The target was a bacterial HIT domain-containing protein.

Target sequence: MSTLIHQRVEMARAGENPSVVCRLPSGWAVLGDTQVTPGYTILLSDPVVLDLNALSLEERVVYLRDMSIIGDALLEVTGAMLINYETLGNSERALHTHIVPRYADEPDEQRRGPIWMSDTSKTPKFDLERDRELMDRIAQAIQKRLNSLETHS

Starting nanobody (numbered sequentially along the chain): QVQLVESGGGLVQAGGSLRLSCAASRRTSDFFAIAWFRQAPGKEREFVAKILLSFNATTYGDSVKGRFTISRDNAEYLVYLQMDSLKPEDTAVYYCAAQESELIPSNNDDYDYWGQGTQVTVSS

Predicted structure:
Amino acid sequence: MSTLIHQRVEMARAGENPSVVCRLPSGWAVLGDTQVTPGYTILLSDPVVLDLNALSLEERVVYLRDMSIIGDALLEVTGAMLINYETLGNSERALHTHIVPRYADEPDEQRRGPIWMSDTSKTPKFDLERDRELMDRIAQAIQKRLNSLETHS
Amino acid sequence: QVQLVESGGGLVQAGGSLRLSCAASRRTSDFFAIAWFRQAPGKEREFVAKILLSFNATTYGDSVKGRFTISRDNAEYLVYLQMDSLKPEDTAVYYCAAQESELIPSNNDDYDYWGQGTQVTVSS
């Protein structure tokens, strides 16, 4: 069949993906299944394509803009010091970007590299009831910025 | 259908060395991460080491840094844990675990596949 990304996008389109934060022009913002840091979000490309280079330049610009808008929203909503953007695909061969808030109070060993290098085996899983308020705040912050694009002058 | 089988455990004198192997039923490069964990009786499972196959990058728990080395055999079917300067505190059942995807459904564990474990006993 297809990748896990394909499945998650299909669920999002059907209104059946509980981790969806909101839709953006290039795809879906979803909370990550393991909240490796609070607010960890993923941009899932819709339509689903192999990687960034499978997008036309015009499509790619929209994707990268959407990616950064999510990052700005996370900075506003969380106490994050900065955002890591990780567009990989070695394991899941479909375009998605990890948008990982990083915090000043992270343990020193964790702060020094990509979050995946640390022990994430005890981090909390996504939980709709616990995470709903945060998701709503992120969605609102994203929508504000998308609206600003329409009225920016 | 992924199977992980650990081997190489046993009894060793303090200060000695052992090498554990994790044999996977698929190429190790097909996974996002492969890790070693350990659990001593009455204690919680402890992270030991992991390798992120996409980056060929390694990470170690604080208690084993400088003494243990995780490695793999050139994208074949084995991941190793070289354990040097062993201490009695290293006595535990050691488990190999594999994470297939960086995207794990919320109702699953972070590691999708686990081996049966191999006992390491370090005598003083």

All structures and outcomes described here were computed, and no affinity was measured.

Candidate 1 carried T59V in CDR2 and I104G and S106G in CDR3; relative to the starting design, predicted binding improved. V59 gave up threonine's hydrogen bond to the backbone of target M117 but packed against both M117 and S118. The glycines made only glancing contacts, while binder N107 and N108 gained hydrogen bonds to the target backbone at T123 and S121. A more flexible CDR3 may have allowed this, although no replacement was tested alone. This became the current lead.

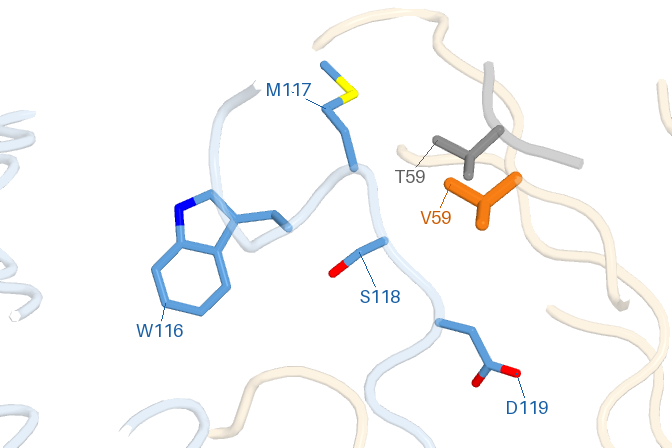
T59V beside target W116, M117, S118 and D119, with the old side chain gray, the new one orange and target residues blue. Throughout, dashed lines are the polar contacts of just the one model drawn; the description keeps to bonds found in a majority of the models.

In candidate 2, the CDR3 replacements E102D and L103F were predicted to be roughly neutral for binding. The shorter D102 hydrogen-bonded to target H96 and H98 but lacked glutamate's bonds to the G89 and E92 backbone. F103 stayed against target L4, I5 and I42, trading H96 for R8 and L44. Gains and losses may have balanced, and neither replacement was kept.

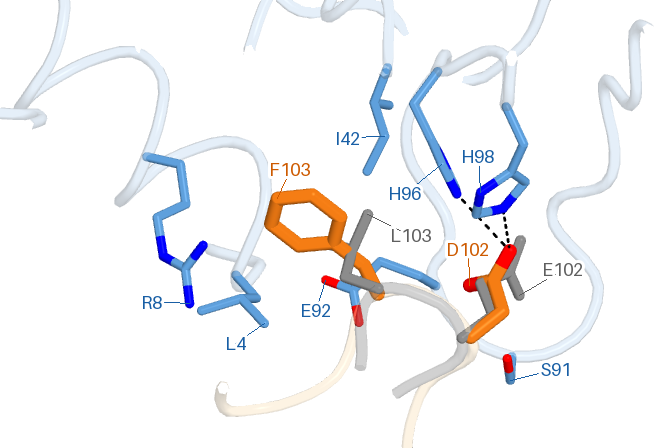
E102D and L103F with target L4, R8, I42, S91, E92, H96 and H98.

With K50Q in CDR2, candidate 3 was predicted to underperform the current lead. K50 had donated hydrogen bonds to the backbone of target W116 and S118, whereas Q50 only grazed W116. Lysine's reach and positive charge probably suited these backbone carbonyls better than a shorter, neutral amide.

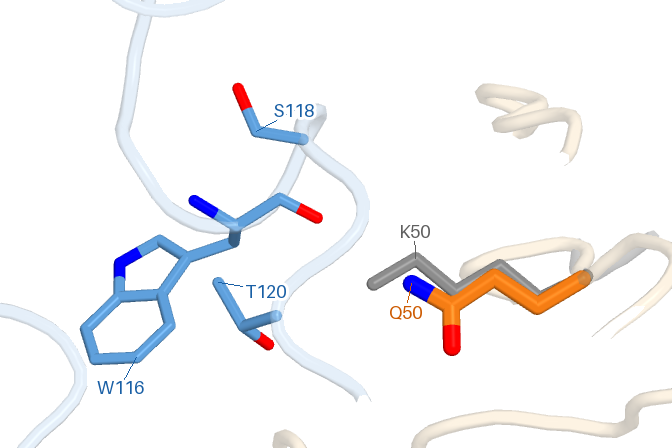
K50Q with target W116, S118 and T120.

Given V59T in CDR2 and N107F and N108G in CDR3, candidate 4 was expected to fall far short of the current lead in binding. It could not be placed reliably on the target, so its contacts were unknown. In the lead, V59 packed against target M117 and S118, and the two asparagines bonded to the T123 and S121 backbone. Phenylalanine could not supply N107's side-chain hydrogen bond, one possible cause among several.

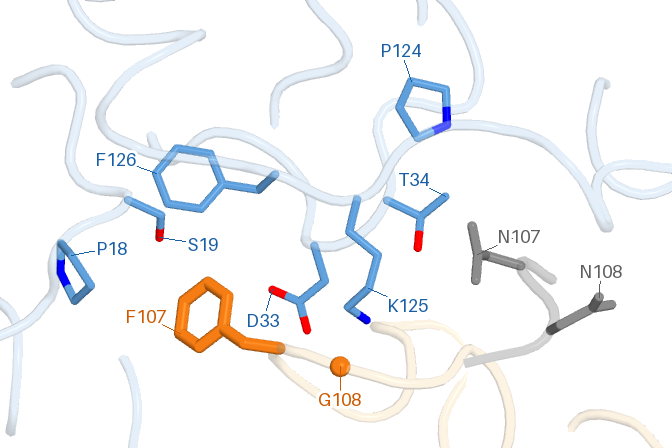
N107F and N108G, overlaid on the earlier design's pose, near target D33, T34, P124 and K125.

Candidate 5 combined F32V in CDR1, S54R in CDR2 and G106A in CDR3; predicted binding deteriorated sharply. The binding mode was again unresolved. In the lead, S54 lay against target N90 and hydrogen-bonded to S91, while F32 and G106 made only marginal contact. Arginine may have crowded the target loop, or the other replacements may have reshaped the binder's own loops.

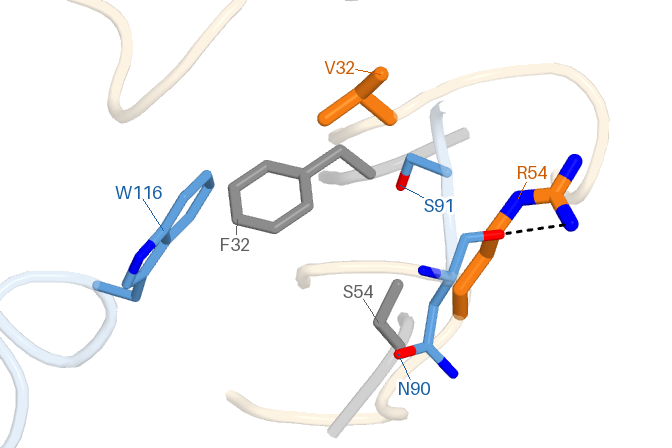
S54R and F32V with target N90, S91 and W116.

In candidate 6, P105M in CDR3 helped predicted binding. Proline had only brushed target T34, whereas methionine packed against T34, V36, Y40, H98 and I115, and its backbone hydrogen-bonded to T120. The long, flexible, nonpolar side chain apparently filled a largely hydrophobic pocket beyond proline's reach, and removing the ring also freed a backbone NH. The candidate became the current lead.

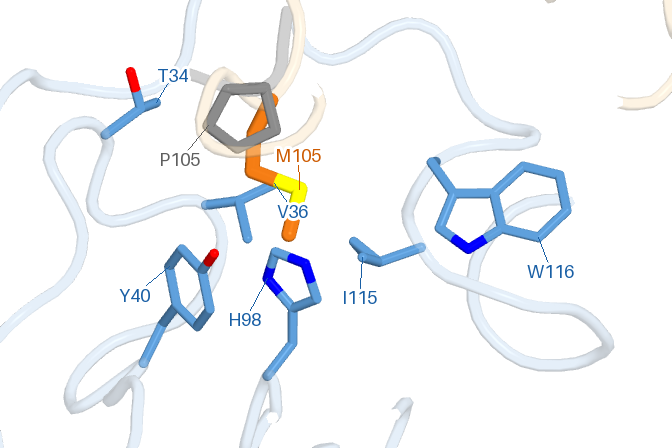
P105M among target T34, V36, Y40, H98, I115 and W116.

Candidate 7, with F55I in CDR2, was predicted to bind less well than the current lead. Both side chains packed against target W116, but binder S54, L103 and M105 lost contact with target N90, H96 and H98, respectively. A flat aromatic ring may have seated the binder against the tryptophan better than a branched aliphatic group.

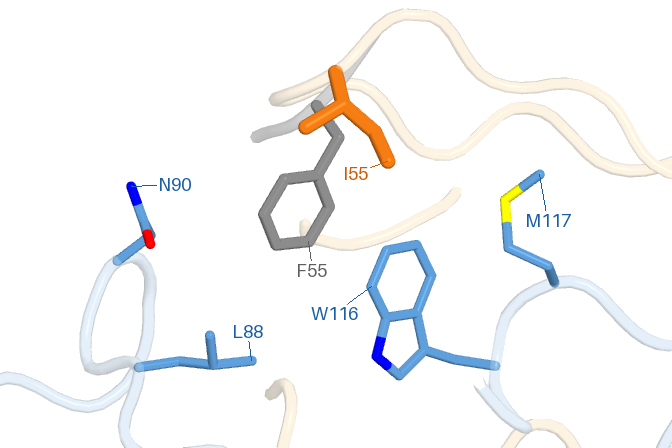
F55I with target L88, N90, W116 and M117.

Given L52T in CDR2 and N108F and D110A in CDR3, candidate 8 was expected to bind far more weakly than the current lead. T52 still touched target W116, though with less nonpolar surface, and F108 found no lasting partner. A110 lost aspartate's hydrogen bond to target T34 and salt bridge to K125, and binder E102 loosened its hold on the G89–S91 loop. These polar losses plausibly contributed.

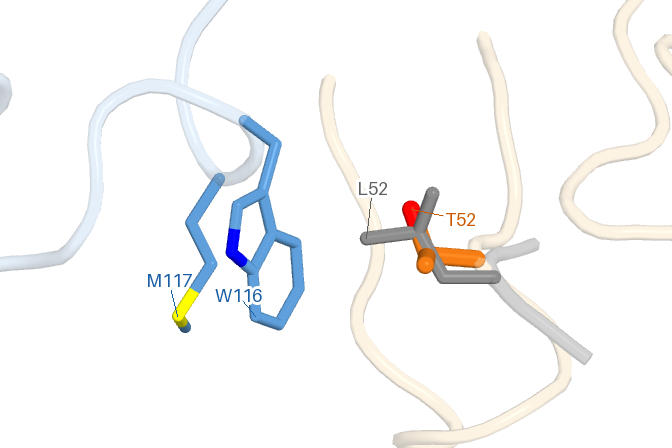
L52T beside target W116 and M117.

Candidate 9 carried E102L and G106A in CDR3; relative to the current lead, modelled binding worsened greatly. E102 had hydrogen-bonded to the target's G89–S91 backbone and to the S91 and H96 side chains. Leucine, which has no polar side-chain atoms, lay against H98 and W116 instead. The binder shifted, and M105 left target T34, V36 and Y40. Loss of the polar anchor was a likely cause, but G106A, also present in candidate 5, could not be excluded.

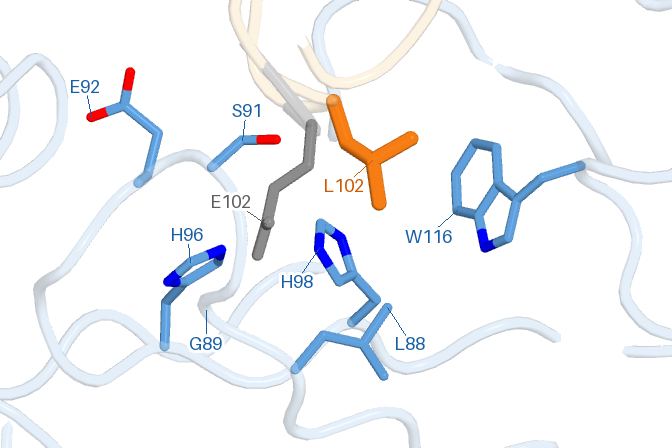
E102L with target G89, S91, E92, H96, H98 and W116.

In candidate 10, S54D in CDR2 with E102Q and D110G in CDR3 hindered predicted binding. D54 kept the contact with target N90, but G110 lost the K125 salt bridge and T34 hydrogen bond. Like leucine, Q102 settled against target H98 and W116, and M105 again lost T34 and V36. Since glutamine resembles glutamate in size, and aspartate had been tolerated, the site appeared to prefer a negative charge, although no replacement at 102 was tested alone.

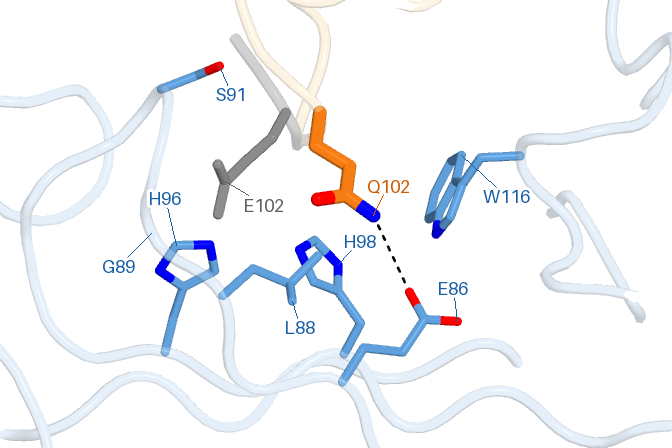
E102Q with target G89, S91, H96, H98 and W116.

With L52M and A57R in CDR2, candidate 11 was predicted to trail the current lead by a wide margin. M52 kept target W116 and added M117, and R57 packed against M117 as alanine had. Binder E102 lost its backbone hydrogen bond to target S91, but the contacts did not explain so large a decline.

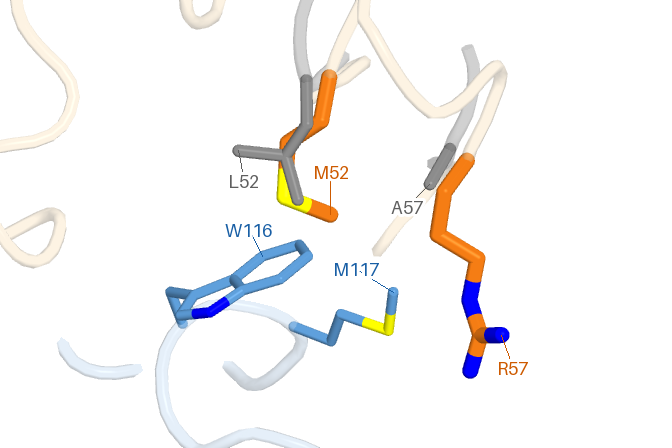
L52M and A57R beside target W116 and M117.

Given S54V in CDR2 and E100R in CDR3, candidate 12 was expected to surpass the current lead in binding. V54 packed against target N90 as serine had. E100 had only skimmed target S91, whereas R100 formed a salt bridge with E92. Placing a positive charge near this acidic residue was the more evident explanation, though valine may have contributed. Both replacements were carried forward.

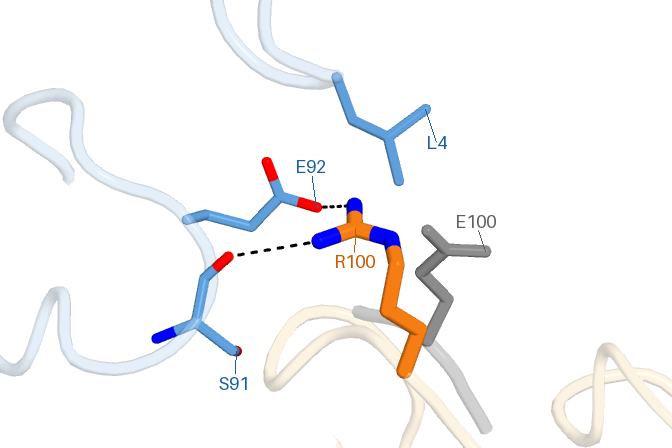
E100R with target L4, S91 and E92.

Candidate 13 carried T58S in CDR2 and N108E in CDR3; predicted binding improved over the current lead. S58 came into faint contact with target M117, and E108, like asparagine, only grazed S121. These contacts did not account for the gain. The candidate became the current lead.

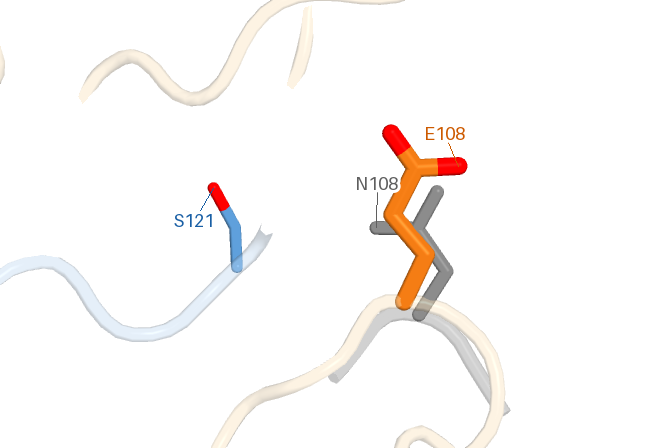
N108E beside target S121.

In candidate 14, V59T in CDR2 and N107F in CDR3 severely hindered predicted binding. As with candidate 4, no dependable placement emerged, this time without N108G. In the lead, N107 sat against target T34 and K125 and hydrogen-bonded to the T123 backbone. Because the starting design had accommodated T59, the bulky, nonpolar F107 was the likelier cause, though it was never tested alone.

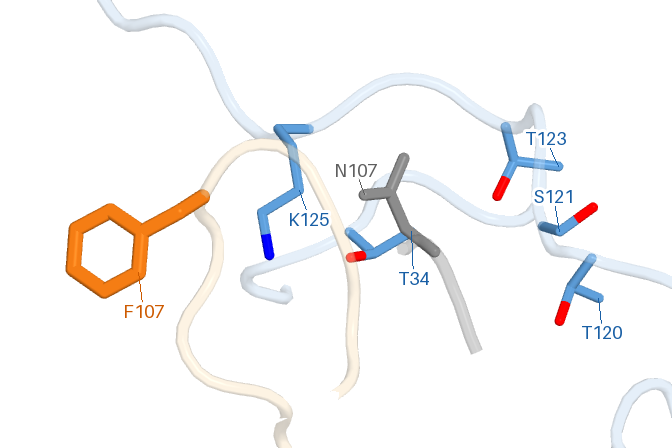
N107F, overlaid on the earlier design's pose, with target T34, T120, S121, T123 and K125.

With D110N in CDR3, candidate 15 was predicted to bind more weakly than the current lead. Asparagine preserved the hydrogen bond to target T34 but not the salt bridge to K125, and binder N107 also lost contact with that lysine. New contacts from binder E108 to target S121 and K122 did not compensate. Since size barely changed, the result pointed to the value of the negative charge.

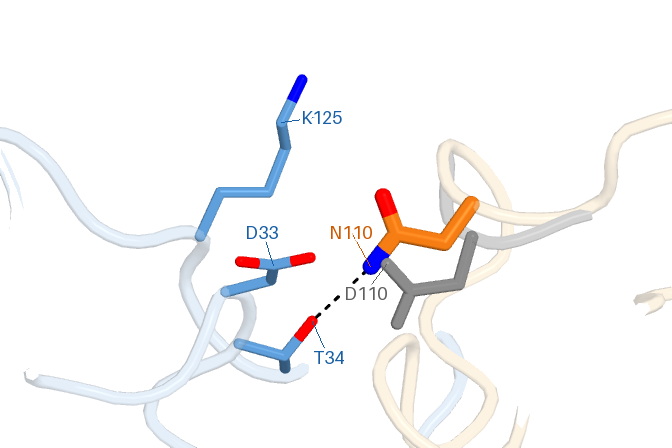
D110N with target D33, T34 and K125.

Given D109H and D110E in CDR3, candidate 16 was expected to fall short of the current lead in binding. H109 still packed against target K125. E110 kept the T34 hydrogen bond but lost the salt bridge and brought its charge near the acidic target residue D33. Charge alone thus seemed insufficient at 110, with aspartate's shorter reach also mattering, although D109H may have shared in the decline.

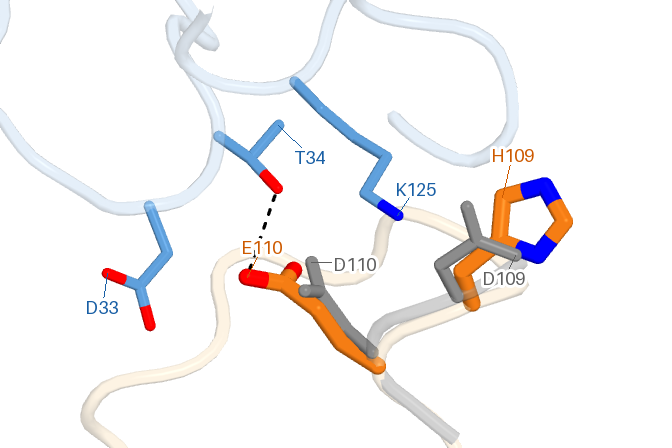
D110E and D109H with target D33, T34 and K125.

Candidate 17 combined V59M in CDR2 with D109V in CDR3; relative to the current lead, predicted binding deteriorated. M59 added target D119 to valine's contacts, and V109 stayed against K125, so no lost contact explained the result. Removing a negative charge beside that lysine was one possibility.

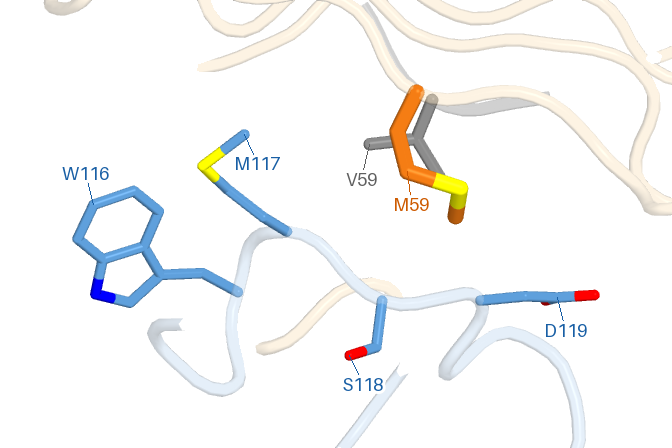
V59M beside target W116, M117, S118 and D119.

Candidate 13 was the best design overall, carrying S54V, T58S, T59V, E100R, I104G, P105M, S106G and N108E. It had a confidently modelled interface and was predicted to bind far better than the starting nanobody.

Final sequence: QVQLVESGGGLVQAGGSLRLSCAASRRTSDFFAIAWFRQAPGKEREFVAKILLVFNASVYGDSVKGRFTISRDNAEYLVYLQMDSLKPEDTAVYYCAAQRSELGMGNEDDYDYWGQGTQVTVSS

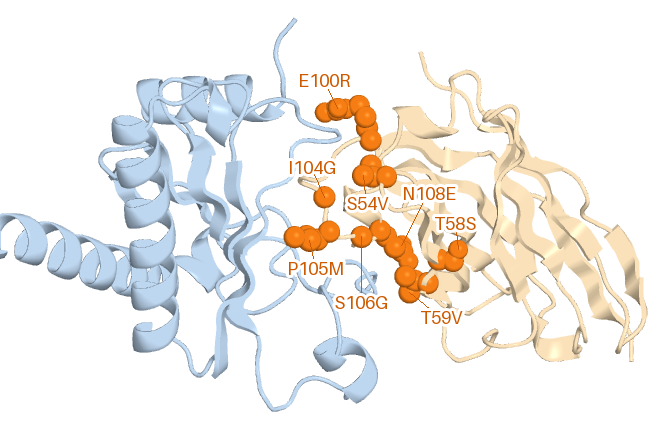
The final complex, with the target pale blue, the binder pale orange and side chains differing from the start as orange spheres.

The predictions favored a CDR3 that combined nonpolar packing with well-placed charges. Binder M105, the only gain traced to a single replacement, supplied a long hydrophobic side chain against target T34, V36 and Y40, while leucine at 103, or apparently phenylalanine, covered target L4 and I5. Around these, the favored residues were an acid at 102 for the target's G89–E92 loop and H96, arginine at 100 for E92, a small polar side chain at 107 for the T123 backbone, and aspartate at 110 for T34 and K125. In CDR2, the predictions favored lysine at 50 for the target's W116 and S118 backbone, and nonpolar L52, F55, A57 and V59 along W116–S118.

The clearest changes to avoid were K50Q, F55I and D110N, each of which weakened predicted binding alone. Neutral residues at 102, phenylalanine at 107, glutamate at 110, alanine at 106 and replacements of L52 also appeared unfavorable, but only in combination with other changes.